# A nanobody against the bacterial XisI protein

The target is XisI, a bacterial protein, and the binder is a nanobody of 122 residues.

Target sequence: MDKLERYRDIIEHALREVVRSTESAETYAAANLRDKAVFDRRADSYLIVRQGWDGRKHINNVVVHVEILDGKIWVQEDWLEDGITAALEAAGIPKSDIVLGFYPADVRPHTEYAVA

Starting nanobody: QVQLQESGGGLVQAGGSLRLSCAASGNINSLYIMGWYRQAPGKEREFVASILLGVFTDYADSVKGRFTISRDNAKNTVYLQMNSLKPEDTAVYYCAVGRRSIYSLDGGPLYWGQGTQVTVSS

The predicted pose of the binder on its target:
Amino acid sequence: MDKLERYRDIIEHALREVVRSTESAETYAAANLRDKAVFDRRADSYLIVRQGWDGRKHINNVVVHVEILDGKIWVQEDWLEDGITAALEAAGIPKSDIVLGFYPADVRPHTEYAVA
Amino acid sequence: QVQLQESGGGLVQAGGSLRLSCAASGNINSLYIMGWYRQAPGKEREFVASILLGVFTDYADSVKGRFTISRDNAKNTVYLQMNSLKPEDTAVYYCAVGRRSIYSLDGGPLYWGQGTQVTVSS
């Protein structure tokens, strides 16, 4: 299997597990919120959107946004309590192929992840 | 899961100094942003200072030049050195930990301490 095809499968699985886990904690869903996965393999864009209502406030936010850019996994947004990178690494993606895109470029060298 | 224990609060006269400590336990890594918020009676909780990766600091304008945040990575402990204290610094100070960018207004802390009282007498 092509490396990037394997990465696509890993990303989709990891994000589906997040959605499943959120639904399992669904004392939470009685509060009218749902996490929804949105995958586009052609654009290599993978999201979780949290949508619903906090009382009268409409919630419609990107909770996770992962892209594949130039052969690496870019974590563009990650609001998960434990983050998404641990799941990606546990599935065998090396830190050198993960970029924390939510940090400015001058911050990234201070992490264990790739700069770009 | 992260747990936070503050210490170092107390009563101090204006112009004095105080150092707050917050020990974090649990699985803390370098990606966590650690910091301090404060809440005066009748006011909203407000940002004071943060440190990301042990390197990148940010401060509220009202404390710049007087407060210094630092982190001891070996102890998973963050410190707030507060100098030239003013009566308006009187508040409950909360240790906070989050995962957001140090430049993002979207971020909020994931974990809070119980708070430690700082009272600055005039």

Residues are numbered sequentially along each chain, without an antibody scheme. All structures and binding changes described here come from computation, not laboratory measurement.

The starting design uses all three complementarity-determining loops (CDRs). In CDR1, Leu31 rests against the target's Thr111 and makes a backbone hydrogen bond to the target's Tyr103. In CDR2, Leu52, Leu53, Val55 and Phe56 cover a patch formed by the target's Tyr103, Val107, His110 and Thr111. In CDR3, the binder's own Tyr103 lies against the target's Pro104, and Tyr111 hydrogen-bonds to the target's Glu81.

Each variant is built on and compared with the best design so far, called the template, and its mutations carry forward only if it is predicted to bind better.

## F56Y and R100L

What F56Y and R100L do, in the prediction, is reduce binding. In the template, Phe56 lies against the target's Val107 and His110, while Arg100 grazes the target's Asp78 and Trp79. The variant cannot be placed reliably. A hydroxyl added to the packed ring, or the loss of positive charge near an aspartate, could be responsible.

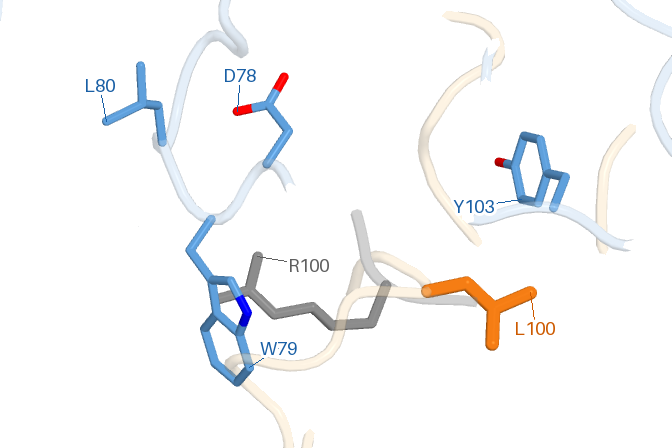
R100L near the target's Asp78 and Trp79, with the old side chain gray, the new one orange and target residues blue. Each close-up shows one of several predicted models, with close polar atoms joined by dashes; only those that persist from model to model count as bonds in the text.

## F56K and G107M

When F56K and G107M are introduced, the modelled complex is weaker. No dependable pose emerges. Lysine is probably a poor substitute for the ring that covers the target's Val107 and His110. The binder's Gly107 makes no lasting contact, but methionine may restrict the shape of CDR3.

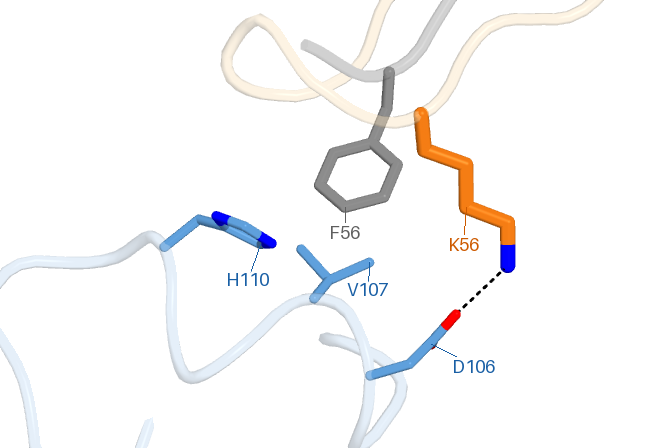
F56K beside the target's Asp106, Val107 and His110.

## L53N and G107R

For the L53N/G107R variant, the interface is predicted to bind worse. Its geometry is uncertain. Asparagine puts a polar amide where leucine fits against the target's His110 and Thr111, which may spoil that packing. The loss of Gly107 is again an alternative cause.

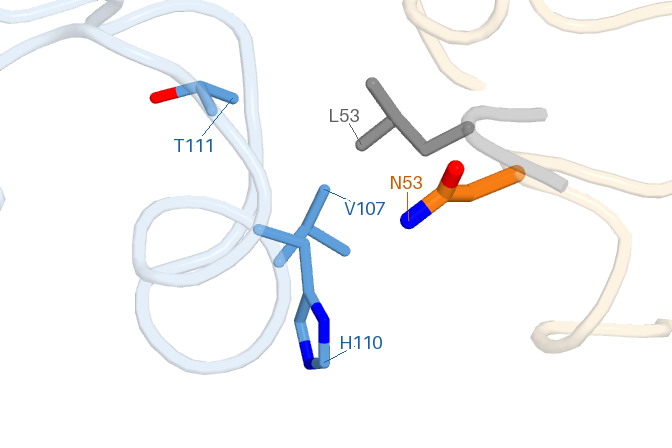
L53N beside the target's Val107, His110 and Thr111.

## R99S and R100M

The R99S/R100M variant's affinity is estimated to be lower than the template's. The two arginines only brush the target, Arg99 at Leu80 and Arg100 at Asp78 and Trp79, yet the variant finds no settled position. Removing two positive charges beside an acidic loop may cost more than these light contacts suggest.

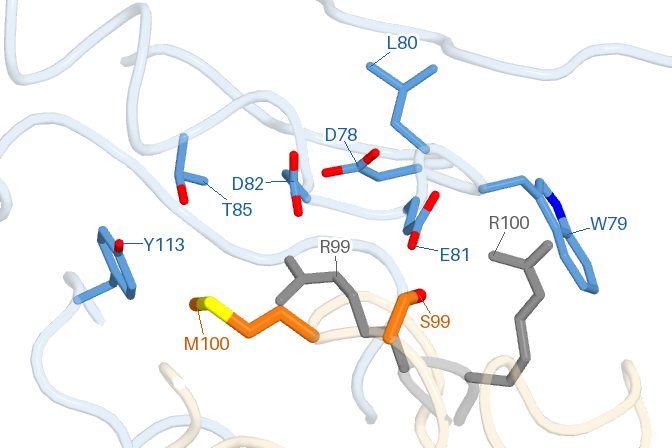
R99S and R100M, laid onto the template's pose, near the target's Asp78, Trp79 and Leu80.

## L31D and Y111W

With L31D and Y111W installed, the nanobody is expected to be an inferior binder. Its placement is unresolved. Aspartate brings charge to a position where leucine meets the target's Thr111, and tryptophan lacks the hydroxyl with which tyrosine can bond to the target's Glu81. Either could matter.

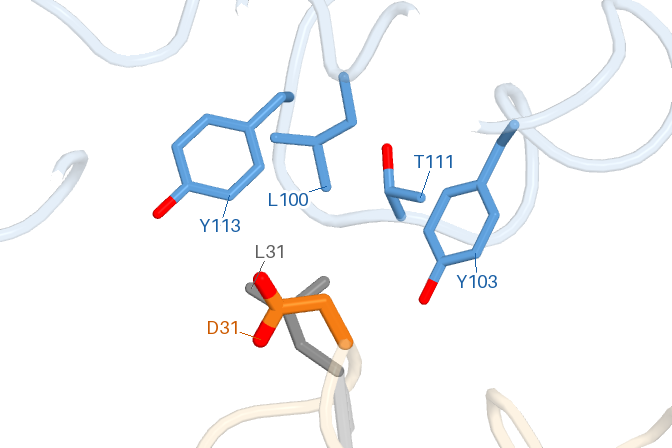
L31D among the target's Leu100, Tyr103, Thr111 and Tyr113.

## S101G and D106E

S101G and D106E are expected to strengthen the complex, and this variant becomes the template. The mutated residues contribute little directly: Ser101 grazes the target's Phe102, Gly101 grazes both Phe102 and Tyr103, and position 106 has no lasting contact before or after.

The pose shifts, however. The binder's Tyr32 now meets the target's Leu100 and Tyr103 and hydrogen-bonds to its Glu112. In this template, Arg100 also forms a salt bridge with the target's Asp78, hydrogen-bonds to its Thr85 and lies against Thr85 and Phe102. Glycine's small size and flexibility may let the loop settle differently, though its effect is not separated from that of D106E.

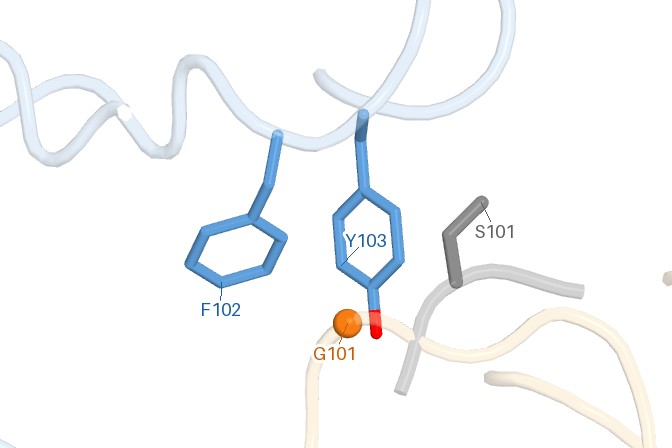
S101G beside the target's Phe102 and Tyr103.

## R99Y and G107E

Together, R99Y and G107E reduce predicted binding. Arg99 rests against the target's Trp79 in the template, but the variant is too uncertainly placed to show whether tyrosine does likewise. Glutamate at 107 both replaces a flexible glycine and adds negative charge to a loop facing an acidic surface, so tyrosine need not be the cause.

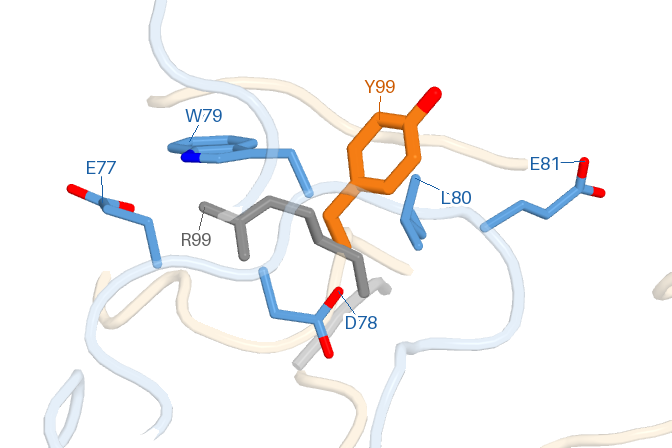
R99Y near the target's Trp79, Leu80 and Glu81.

## G98S, R100G and G107P

When G98S, R100G and G107P are introduced, the computed complex is much weaker. No credible pose remains. Glycine at 100 cannot supply arginine's salt bridge to the target's Asp78 or its hydrogen bond to Thr85. The two original glycines have no lasting contacts, but replacing them may distort CDR3.

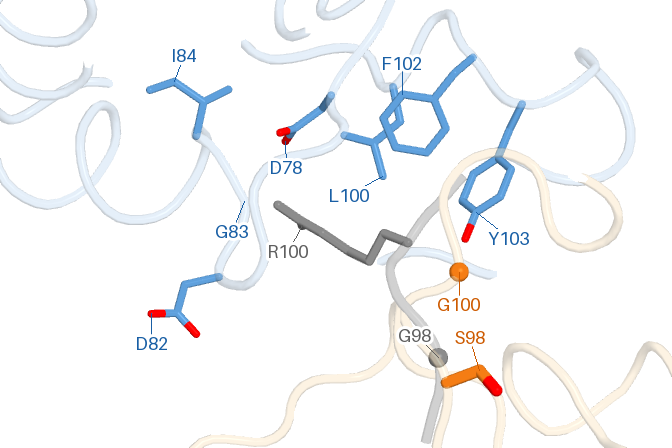
R100G and G98S near the target's Asp78, Phe102 and Tyr103.

## R100P and G107E

The R100P/G107E interface is predicted to bind worse. Proline gives up arginine's polar bonds and only skims the target's Leu80 to Gly83, Phe102 and Tyr103, while Glu107 finds no partner. The binder's Tyr32 trades its contacts with Leu100, Tyr103 and Glu112 for a hydrogen bond to the backbone of Glu81, and Leu31 reaches the target's Leu100 and Tyr113. These gains apparently fall short in this combination.

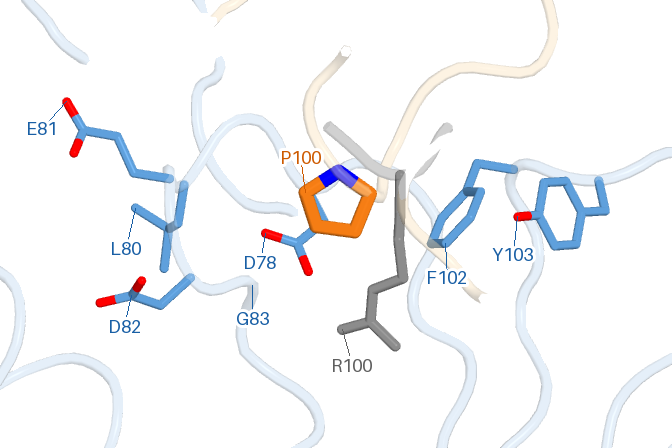
R100P near the target's Asp78, Leu80, Glu81 and Asp82.

## L53K and Y103W

The affinity of the L53K/Y103W variant is estimated to be far below the template's. The model cannot position it with confidence. Lysine introduces charge where leucine meets the target's His110 and Thr111, and tryptophan enlarges the ring that sits on the target's Pro104. Both may disturb a close fit.

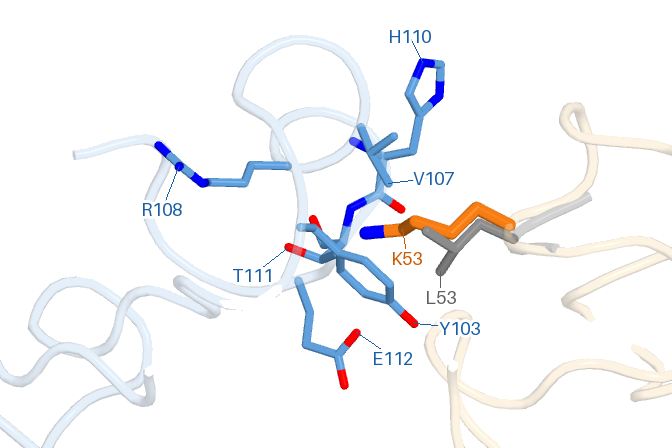
L53K, laid onto the template's pose, beside the target's His110 and Thr111.

## R100G, G101S and E106D

With R100G, G101S and E106D installed, the nanobody is predicted to be a poorer binder. This variant amounts to the starting design with glycine at 100. That glycine merely grazes the target's Asp78, Trp79 and Phe102, Ser101 has no lasting contact, and Asp106 brushes Trp79.

The pose shifts, and the binder's Arg99 takes over the salt bridge to Asp78. Leu31 gains the target's Leu100, while Tyr32 again exchanges its contacts for a bond to the Glu81 backbone. Pairing a charge with Asp78 is apparently not enough.

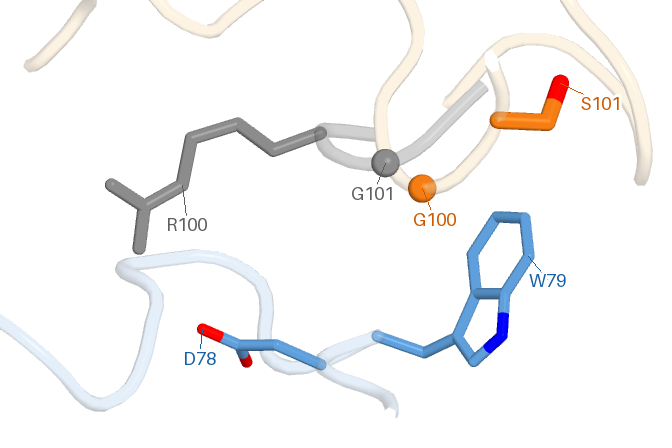
R100G and G101S near the target's Asp78 and Trp79, with the template laid onto the new pose.

## Y103F and Y111L

Y103F and Y111L are expected to weaken the complex greatly. No reliable arrangement is found. Phenylalanine keeps a ring that could cover the target's Pro104, whereas leucine loses both the ring and the hydroxyl with which Tyr111 engages the target's Glu81. Y111L is thus the likelier cause, although neither mutation is tested alone.

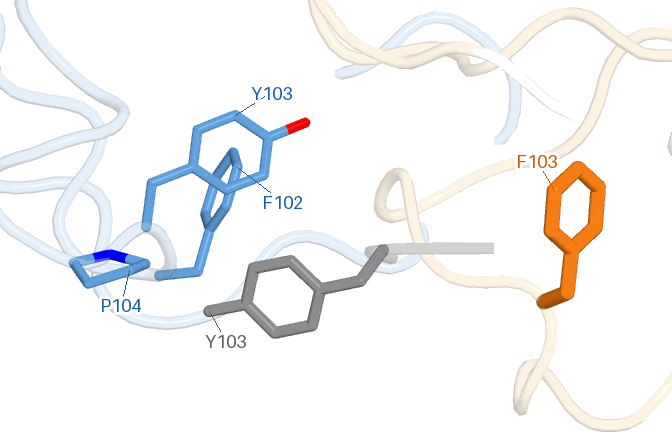
Y103F, laid onto the template's pose, beside the target's Phe102, Tyr103 and Pro104.

## Y32I and R99K

What Y32I and R99K do is sharply reduce predicted binding. The variant has no well-defined pose. Isoleucine cannot reproduce Tyr32's hydrogen bond to the target's Glu112, and offers less surface to its Leu100, Tyr103 and Thr111. Lysine keeps the charge at 99 but lacks arginine's flat guanidinium group, which may suit the target's Trp79 better.

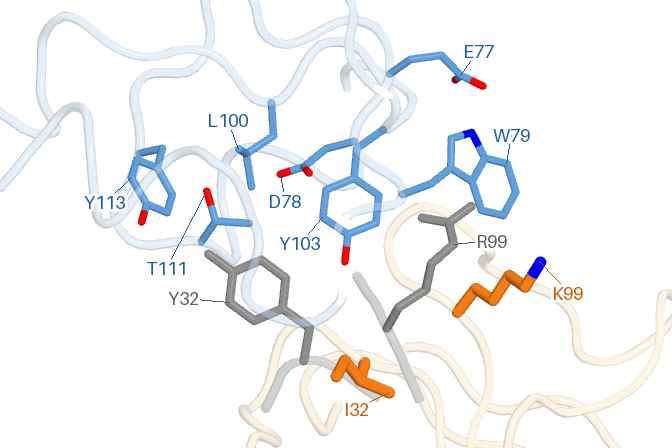
Y32I and R99K near the target's Trp79, Leu100, Tyr103 and Thr111.

## L53I and G101Y

When L53I and G101Y are introduced, the complex is predicted to be far weaker. Its structure is in doubt. Tyrosine may be too bulky where glycine passes close to the target's Phe102 and Tyr103. Isoleucine stays hydrophobic, but its branching could alter the fit against the target's His110 and Thr111.

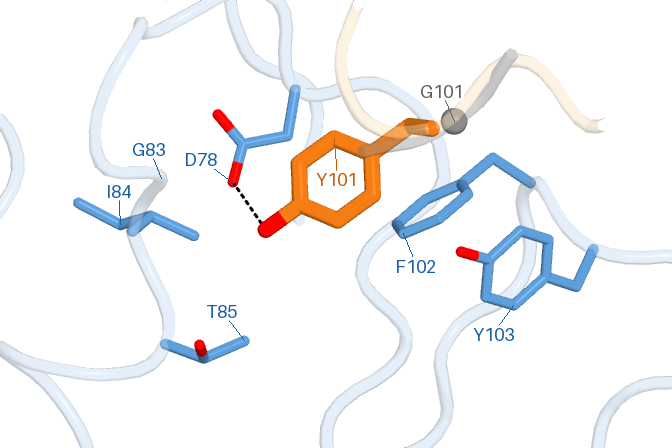
G101Y near the target's Asp78, Phe102 and Tyr103.

## R99Y, R100P and I102V

For the R99Y/R100P/I102V variant, the interface is predicted to bind far better, making this the new template. Where Arg99 rests on the target's Trp79, Tyr99 spreads across Trp79, Leu80 and Glu81. Pro100 abandons arginine's bonds to Asp78 and Thr85 and nestles against the target's Glu81 and Asp82. Val102 loses isoleucine's faint contact with the target's Tyr103, which Leu53 now reaches. Tyr32 gives up Leu100, Tyr103 and Glu112.

A broad ring followed by a rigid proline plausibly matches the shape of this target loop well enough to outweigh the lost salt bridge. R99Y and R100P each appeared earlier in a weaker variant, both times with G107E. They may need each other or Val102, or G107E may have masked their value.

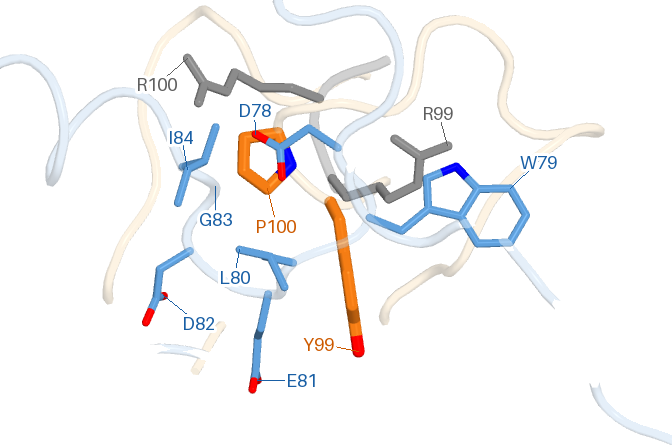
R99Y and R100P along the target's Trp79, Leu80, Glu81 and Asp82.

## D58E and S104R

The D58E/S104R variant's affinity is estimated to be higher than the template's, so both mutations are kept. Neither position has a lasting target contact before or after, and Pro100 loses its contact with the target's Glu81. The contacts do not explain the gain, although added positive charge might favor an acidic target from a distance.

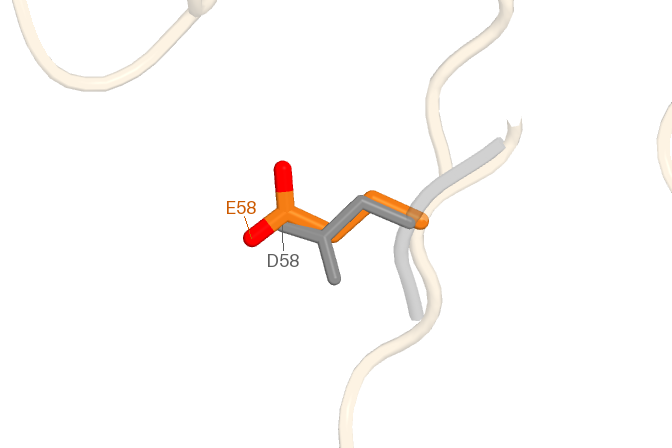
D58E, with no target residue close enough to be drawn.

## Y99R and G101S

With Y99R and G101S installed, the nanobody is expected to be a much inferior binder. Arginine rests on the target's Trp79 instead of covering Leu80 and Glu81, and Ser101 presses against the target's Asp78 and Phe102, which glycine only grazes.

The binder's Asn27 loses a hydrogen bond to Asp82, Pro109 leaves Trp79, and Tyr111 no longer lies against Glu81. New contacts from Leu31 to the target's Tyr103, and from Pro100 and Leu110 to Glu81, apparently do not compensate. Either reversion could unsettle the loop's fit.

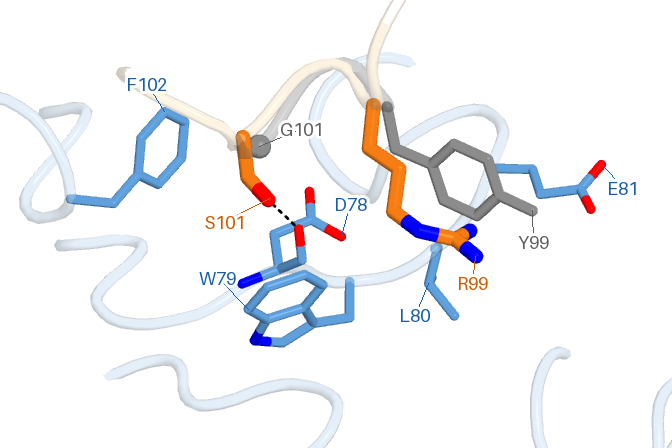
Y99R and G101S near the target's Asp78, Trp79, Leu80, Glu81 and Phe102.

## P100V and G108A

P100V and G108A are expected to weaken the complex substantially. Yet valine meets the target's Asp82 as proline does, and alanine brushes its Trp79 as glycine does. The binder's Leu31 swaps contact with the target's Leu100 for a backbone hydrogen bond to its Tyr103. So little change hardly explains the loss, which may instead reflect the backbone shapes that proline and glycine favor.

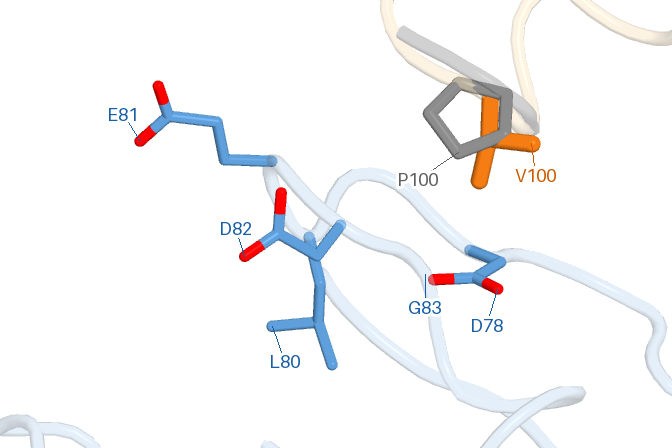
P100V beside the target's Leu80, Glu81 and Asp82.

## The final design

The best design carries D58E, R99Y, R100P, S101G, I102V, S104R and D106E. It is predicted to bind far better than the starting nanobody, and its interface is modelled with confidence.

Final sequence: QVQLQESGGGLVQAGGSLRLSCAASGNINSLYIMGWYRQAPGKEREFVASILLGVFTEYADSVKGRFTISRDNAKNTVYLQMNSLKPEDTAVYYCAVGYPGVYRLEGGPLYWGQGTQVTVSS

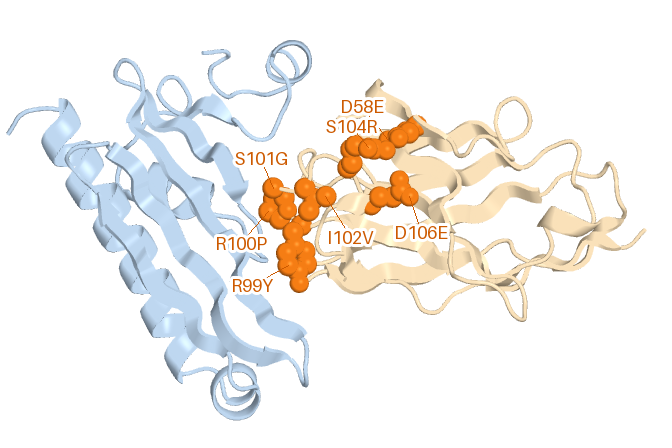
The final complex, with the target pale blue, the binder pale orange and side chains that differ from the start as orange spheres.

## What the target asks of a binder

The predictions favor a binder that covers two regions. At the first, hydrophobic and aromatic side chains carry the interface: the binder's Leu31, Leu52, Leu53, Val55, Phe56 and Tyr103 cover the target's Leu100, Tyr103, Pro104, Val107, His110 and Thr111.

At the second, the target's loop from Trp79 to Asp82, the predictions favor rings and neutral hydrogen-bonding groups despite the loop's acidity. The binder's Tyr99 covers Leu80 and Glu81, Pro100 meets Asp82, and Pro109 meets Trp79. Tyr111 and the backbone of Gln1 hydrogen-bond to Glu81, and Asn27 to Asp82.

The predictions also favor glycine at binder positions 101, 107 and 108. They disfavor polar or charged replacements at 31, 53 and 56, and the loss of tyrosine at 103 or 111. Because every variant combines mutations, these preferences are inferences, and they apply most safely to the combinations modelled.